# Minibinder designs against a PadR family transcriptional regulator

The target is a PadR family transcriptional regulator from Methanomicrobiaceae.

Target sequence: MDEFDGVLVMLKAAGGRIPGRTAIQKLGYFSTIPGAIGAHYRPHYYGPYSADIAGAIQALVSYGFIEERVETPVAPGSAAAPDWKRYTYSLTADGERLVQRLEKEYASEFREIEEIVSICRDTANLDSKTLSWAAKVHYIQTLEQRGLSHDEIREIARTLNWDLTEDQIDRGVNLLTSLHLS

Starting binder: MTREEAEAELAKYFEQHEFFLEHKEEFGEDFEDYLAEAFFDIVDFVKKNGLDYTDDELEEMMEELAQ

Computed backbone of the complex, before any changes:
Amino acid sequence: MDEFDGVLVMLKAAGGRIPGRTAIQKLGYFSTIPGAIGAHYRPHYYGPYSADIAGAIQALVSYGFIEERVETPVAPGSAAAPDWKRYTYSLTADGERLVQRLEKEYASEFREIEEIVSICRDTANLDSKTLSWAAKVHYIQTLEQRGLSHDEIREIARTLNWDLTEDQIDRGVNLLTSLHLS
Amino acid sequence: MTREEAEAELAKYFEQHEFFLEHKEEFGEDFEDYLAEAFFDIVDFVKKNGLDYTDDELEEMMEELAQ
């Protein structure tokens, strides 16, 4: 399915709501690997990133298929903190109707995305940091097409401007093992 | 909004991104999420206002500011 349909199905699989754009990006990354979503991912200094997924989120908000809620939870005692924003995306009623059609039309891809999101929820609570570490580790493993030690992963990550600790690599690999991607 | 107003607003987004970089320790383990969200805000603003910067050009501009 395309990136627009993929974002809708990921939201449905997550229970109709995803807290943050980073989590959507990384769930999308994992969903491209078995071919469930047709989006292009490239290395970015914040990890694997897709302009297709970013564009799909904005288009779906604009058309009213998903809702974007923005919060600025800056603590009053934080003297120099910038306007920090938290984004939450939710299916609308129109989005739900589309997803019901997608479940019938793209049953195989729908089920694949559901499994990925379910594993990411059960293993990592959809935590954007853990999803990002796993996506970075997976991307590095695809570059070398062989087994890599944690030291080798860390060295390659440094060349991509990714700062992964040993603990972050361990947590990333744990999630990838659950996803059957490690 | 005019093109000139959009460029002025975009400059504020770059300052925000630079602030996160300069204050990395204040954000702890959430630093990377804040930095990524700031980048996504830049990309969204550029796209919504029809500015002709690519994601790669924006990334390069932000890397230069991080010097």
């Amino acid at each position: 399915m395309d990136e627009f349909d993929g974002v809708l199905v990921m939201l449905k699989a997550a229970g109709g709501r995803i807290p943050g754009r980073t989590a959507i990006q990384k769930l999308g990354y994992f969903s491209t690997i078995p071919g469930a979503i047709g989006a292009h991912y490239r290395p970015h200094y914040y990890g694997p990133y897709s302009a297709d997924i970013a564009g799909a989120i904005q288009a779906l908000v604009s058309y009213g298929f998903i809702e974007e809620r923005v919060e600025t939870p800056v603590a009053p005692g934080s003297a120099a903190a910038p306007d920090w924003k938290r984004y939450t995306y939710s299916l609308t009623a129109d989005g739900e109707r589309l997803v019901q059609r997608l479940e019938k039309e793209y049953a195989s891809e729908f089920r694949e995305i559901e499994e990925i999101v379910s594993i990411c929820r059960d293993t990592a609570n959809l935590d954007s940091k853990t999803l990002s570490w796993a996506a970075k580790v997976h991307y590095i493993q695809t570059l070398e097409q062989r087994g890599l030690s944690h030291d080798e992963i860390r060295e390659i990550a440094r060349t991509l401007n990714w700062d992964l600790t040993e603990d972050q690599i361990d947590r990333g690999v744990n999630l990838l093992t659950s996803l059957h991607l490690s | 909004m005019t093109r000139e107003e959009a460029e002025a607003e975009l400059a504020k987004y770059f300052e925000q991104h630079e602030f996160f970089l300069e204050h990395k320790e204040e954000f702890g383990e959430d630093f990377e999420d804040y930095l990524a969200e700031a980048f996504f805000d830049i990309v969204d603003f550029v796209k919504k206002n029809g500015l002709d910067y690519t994601d790669d050009e924006l990334e390069e501009m932000m890397e230069e500011l991080a010097q």

All structures and effects on binding described here are computed, not measured.

## 1. F19I, E29L and D41E

Binder F19 rests on target A80, A81 and P82, E29 lies against target K129, and D41 forms a salt bridge with target R21 and a hydrogen bond with Y87. The mutant is predicted to bind worse. It has no reliable pose, so the responsible replacement is unclear, and the starting binder remains the parent sequence.

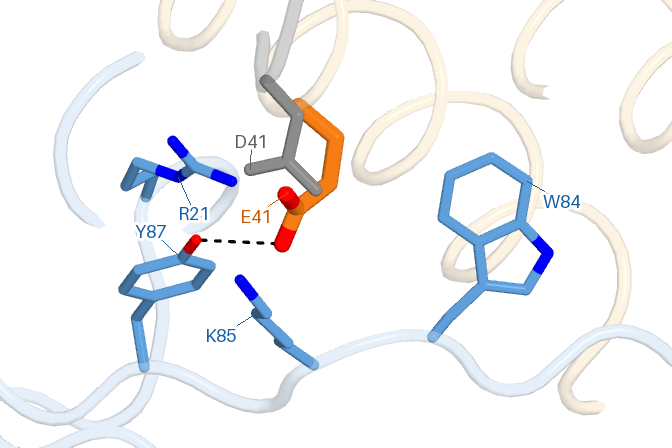
D41E beside target R21 and Y87, with the old side chain gray, the new one orange and target residues blue. Dashes in these pictures mark polar contacts in a single prediction; some don't hold up in repeat predictions, and the text doesn't count them.

## 2. F19Y, F39M and E63V

Besides F19, this mutant changes binder F39, which contacts target H44, Y46 and Y49, and E63, which contacts target Y45. Predicted binding is about the same, and the parent sequence stays. Y19 keeps target A81 and P82, M39 keeps all its partners, and V63 only grazes Y45. Methionine apparently supplies enough nonpolar surface to stand in for the ring.

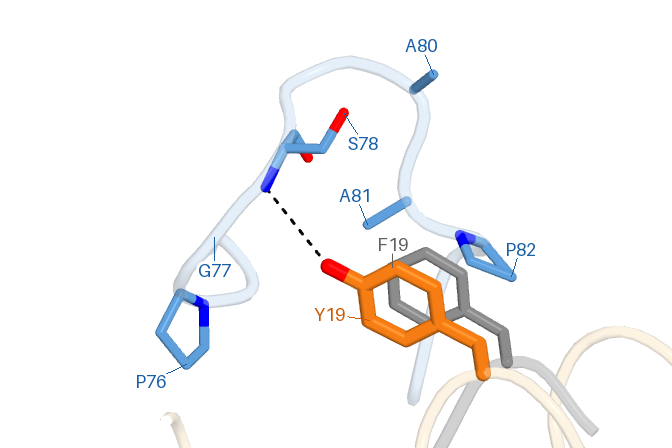
F19Y beside target A80, A81 and P82.

## 3. E32T, F40K and E63Q

Binder E32 pairs with target K136, F40 packs against target R21 and Y49, and E63 meets target Y45. The calculation strongly disfavors the mutant, which is dropped. No dependable pose emerges. Lysine at 40 would put a positive charge near target R21, a plausible but untested cause.

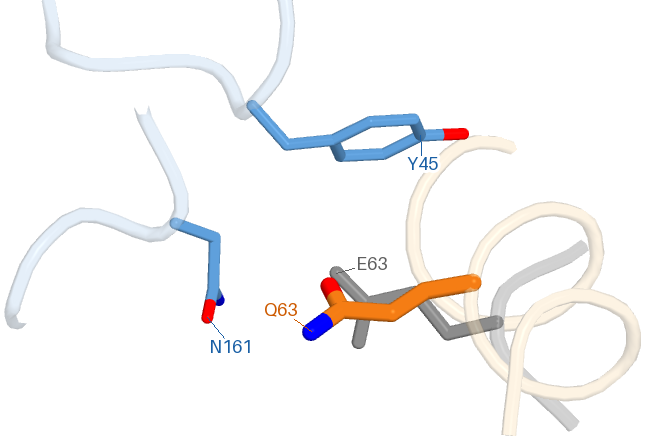
E63Q near target Y45 and N161, overlaid on the parent's pose.

## 4. F19Y, D33N and F40V

Binder F19 and F40 are replaced along with D33, which hydrogen-bonds to target S128. This mutant is predicted to bind more weakly and is set aside. Its placement is uncertain. Since mutant 2 tolerates F19Y, the lost charge at 33 or the lost ring at 40 is the likelier cause.

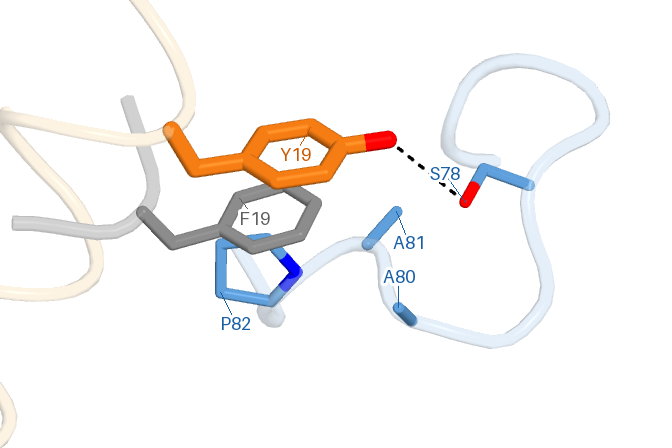
F19Y near target S78, A80, A81 and P82.

## 5. D56R

Binder D56 forms a salt bridge with target R42. Reversing its charge leaves predicted binding essentially unchanged, and the parent sequence stands. R56 now sits close to a like charge, so the original pair probably contributes little, perhaps because water screens it.

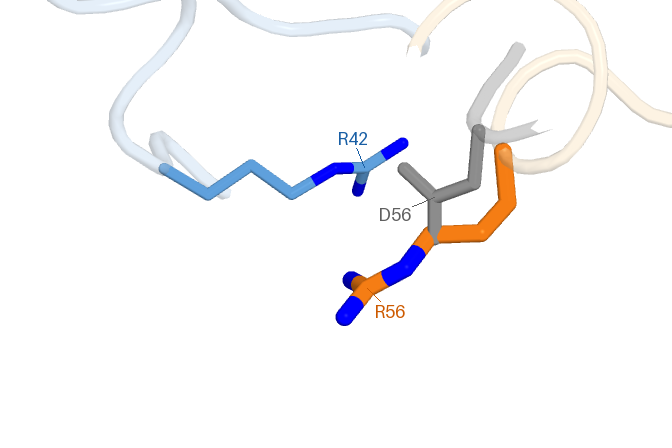
D56R beside target R42.

## 6. F20Y, D33S and F40D

Binder F20 touches target P82, D33 bonds to target S128, and F40 covers target R21 and Y49. The combination is disfavored by the calculation and discarded. Again the pose is unresolved. Although aspartate could pair with target R21, it cannot supply the broad packing surface of phenylalanine, which may matter more.

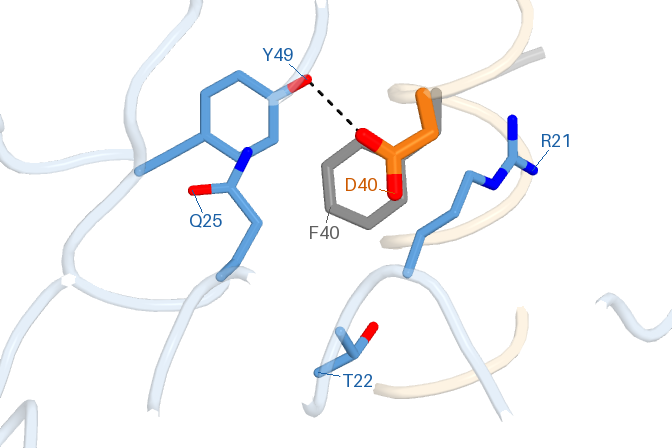
F40D among target R21, T22, Q25 and Y49.

## 7. Q16V, H17F and A66D

Binder Q16 lies on target P82, H17 only brushes target Y45 and Y46, and A66 has no consistent partner. The mutant is predicted to bind better and becomes the parent sequence.

V16 reaches target W84 as well as P82, F17 packs against target Y46, and D66 hydrogen-bonds to target Y45. Binder Y34 and E37 gain contacts with target R86 and T22, respectively, while F39 and D55 lose theirs with target Y49 and F20 leaves target P82. Better coverage of the target's aromatic loop residues probably helps, though no replacement is tested alone.

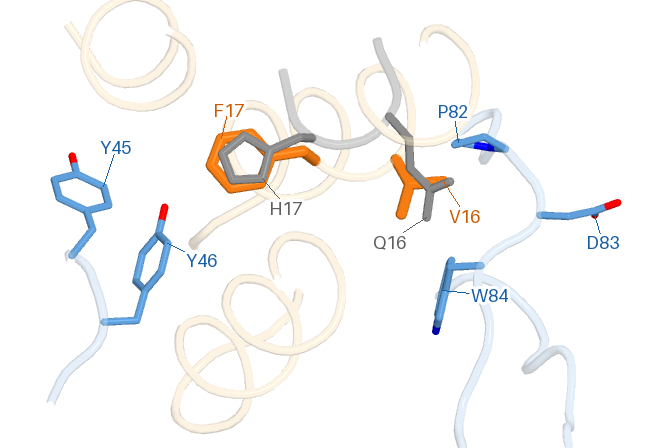
Q16V and H17F with target Y45, Y46, P82 and W84.

## 8. D33H, E37W and D41W

Binder D33 now hydrogen-bonds to target T22 and S128. E37 bonds to the backbone of target R21 and T22, and both E37 and D41 form salt bridges with R21. The mutant is predicted to bind far worse and is not kept. It finds no convincing pose, probably because bulky rings replace the carboxylates that suit this polar, positively charged patch.

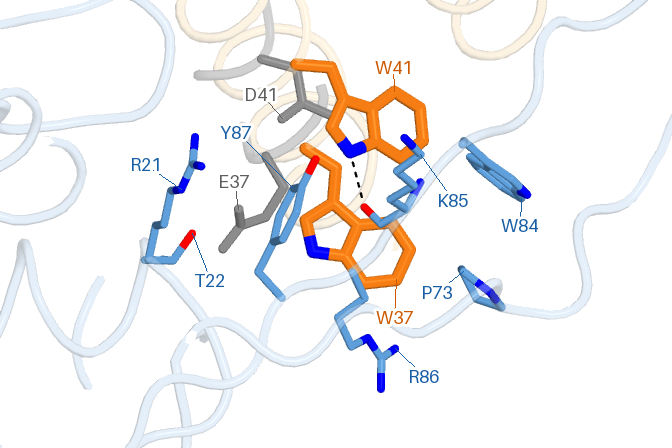
E37W and D41W near target R21, T22, R86 and Y87.

## 9. F39M, M62A and E63V

Binder F39 packs against target H44 and Y46, while M62 and E63 both lie on target Y45. The calculation favors this mutant, making it the new parent sequence.

M39 retains target Y46. V63 packs on target Y45, A62 scarcely reaches it, and binder F17 gains contact with it. Smaller neighbors may let that tyrosine settle better. F39M and E63V also appear in the neutral mutant 2, so the gain may depend on M62A or on the surrounding sequence.

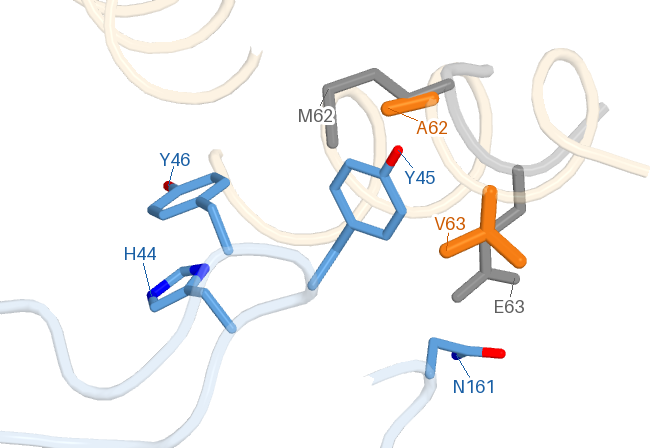
E63V and M62A beside target H44, Y45, Y46 and N161.

## 10. E59D

Binder E59 packs against target H44 and Y45, hydrogen-bonding to H44 and the Y45 backbone. With aspartate, the binder is predicted to bind much more tightly, and the replacement is carried forward.

D59 makes the same contacts, so these alone do not explain the gain. The shorter side chain may draw the target loop closer, since binder M39 and A62 now pack on target Y45. Farther away, binder E32 gains a hydrogen bond to target W133, and E37 loses one to target T22.

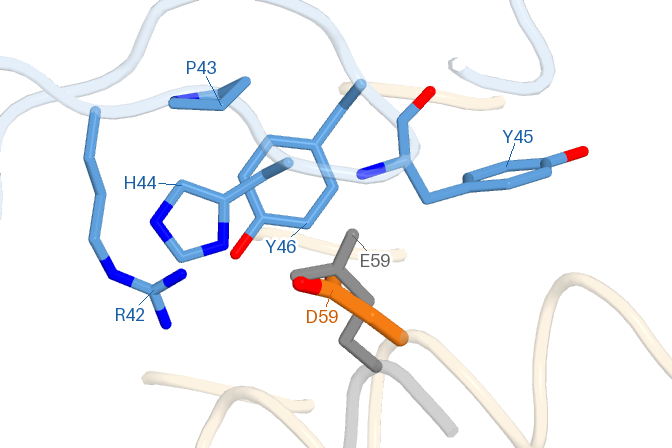
E59D beside target H44, Y45 and Y46.

## 11. F40Y, D44T and D55I

Binder F40 contacts target R21, T22, Y46 and Y49. Binder D44 pairs with target R21 and hydrogen-bonds to Q58, and D55 lies against target H44. The mutant is predicted to bind worse, so the parent sequence is retained. Y40 and I55 preserve their contacts, but T44 gives up both polar bonds, making it the likeliest cause.

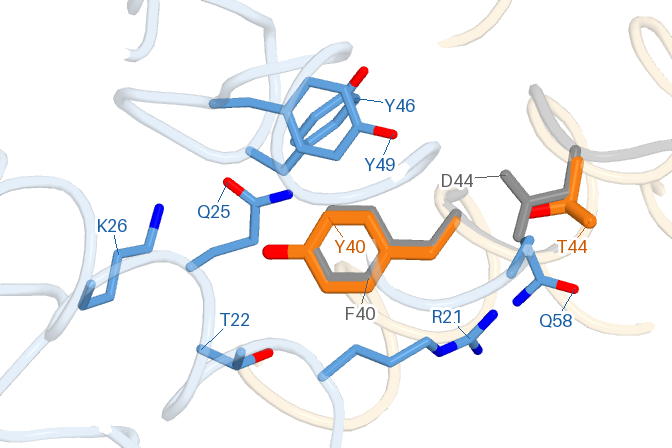
F40Y and D44T near target R21, Y46, Y49 and Q58.

## 12. M39F, D44E and D66A

Binder M39 spans target Y45 and Y46, D44 links target R21 and Q58, and D66 hydrogen-bonds to target Y45. These replacements are heavily disfavored by the calculation, and none is kept.

E44 holds the salt bridge but loses target Q58. F39 contacts only target Y46, A66 hardly meets Y45, and binder F17 and L35 shift from Y45 to Y46. The loosened hold on target Y45 probably accounts for part of the decline.

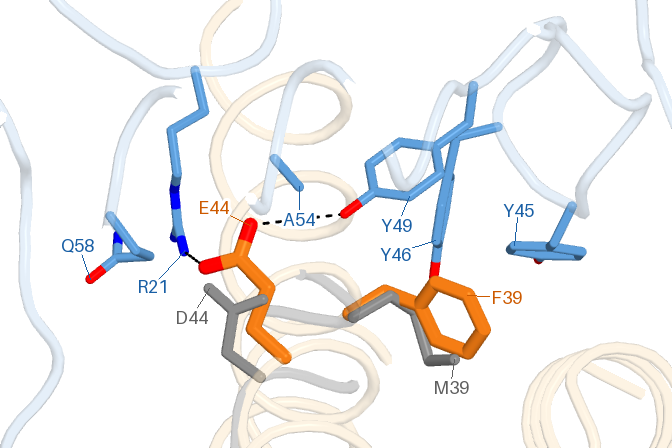
D44E and M39F with target R21, Y45, Y46 and Q58.

## 13. E29I, D33N and E37D

Binder E29 touches target K129, D33 bonds to target T22, S128 and R86, and E37 grips target R21 and the T22 backbone. The mutant is predicted to bind much more weakly, leaving the parent sequence in place.

I29 still touches target K129, but N33 keeps only S128. D37 retains its salt bridge to target R21 while losing T22, and binder D44 loses target Q58. This network seems to need both charge and reach, so shortening an acid is no general recipe.

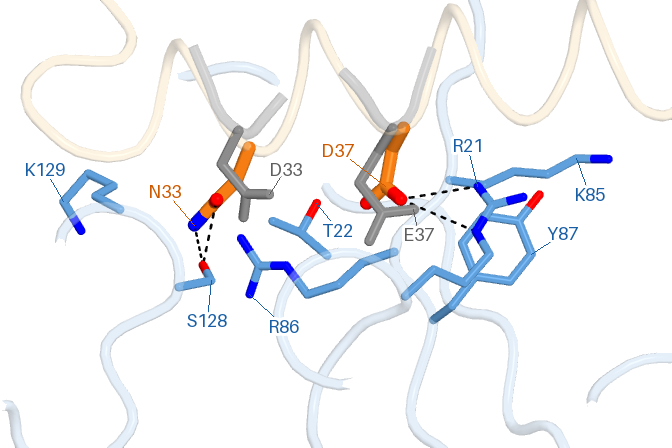
E37D and D33N near target R21, T22, R86 and S128.

## 14. E26A

Binder E26 only skims target P76 and G77. The calculation shows no appreciable change, and the replacement is not adopted. A26 still grazes target P76, suggesting a peripheral position.

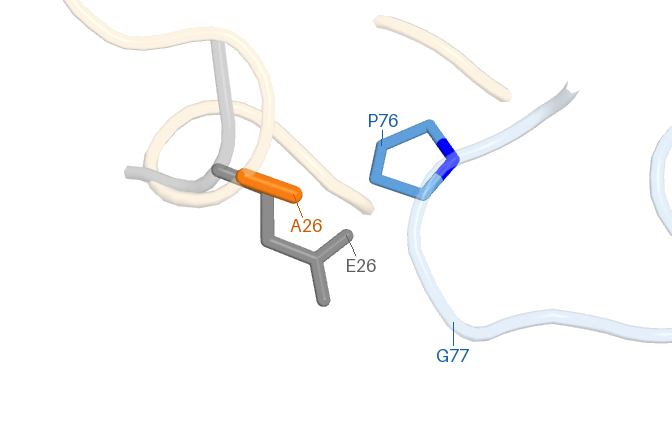
E26A beside target P76 and G77.

## 15. Y34Q

Binder Y34 packs against target R86. The mutant is predicted to bind worse and is dropped. Q34 loses that contact and only brushes target W84, although binder E37 regains a hydrogen bond to target T22. An aromatic face probably supports the arginine better than a flexible amide does.

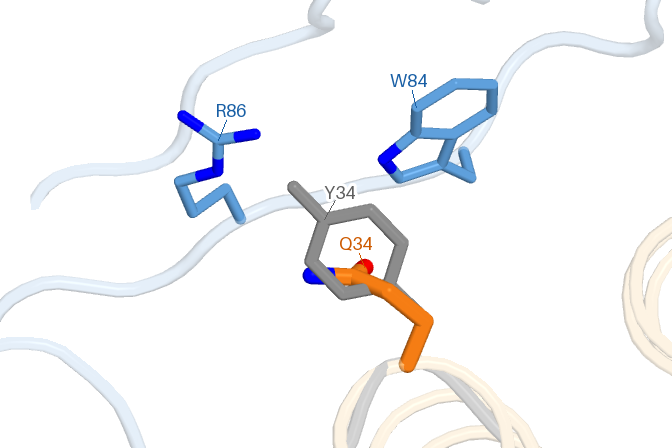
Y34Q near target W84 and R86.

## The best design

Mutant 10 is the best overall, carrying Q16V, H17F, F39M, E59D, M62A, E63V and A66D. It is predicted to bind far better than the starting binder, with a confidently modelled interface.

Final sequence: MTREEAEAELAKYFEVFEFFLEHKEEFGEDFEDYLAEAMFDIVDFVKKNGLDYTDDELDEMAVELDQ

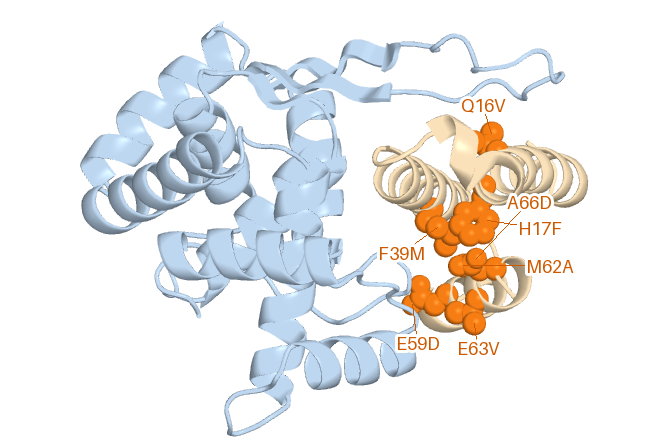
The final complex, with the target pale blue, the binder pale orange and side chains that differ from the start as orange spheres.

## What the target wants

The predictions favor enclosing target Y45 with nonpolar side chains at binder 17, 35, 39, 62 and 63, plus a hydrogen-bonding aspartate at 66. Aspartate at 59, against target H44 and the Y45 backbone, is the clearest single gain. Nonpolar binder residues at 16, 19, 20 and 27 cover the target loop around P82 and W84.

Around target R21, T22, Q58 and R86, the predictions favor the acids D33, E37, D41 and D44, together with the rings of F40 and Y34. Only Y34 among these is tested alone, while binder 26 and 56 appear tolerant. The changes to avoid are removing those rings, neutralizing or resizing those acids, and loosening the packing around target Y45.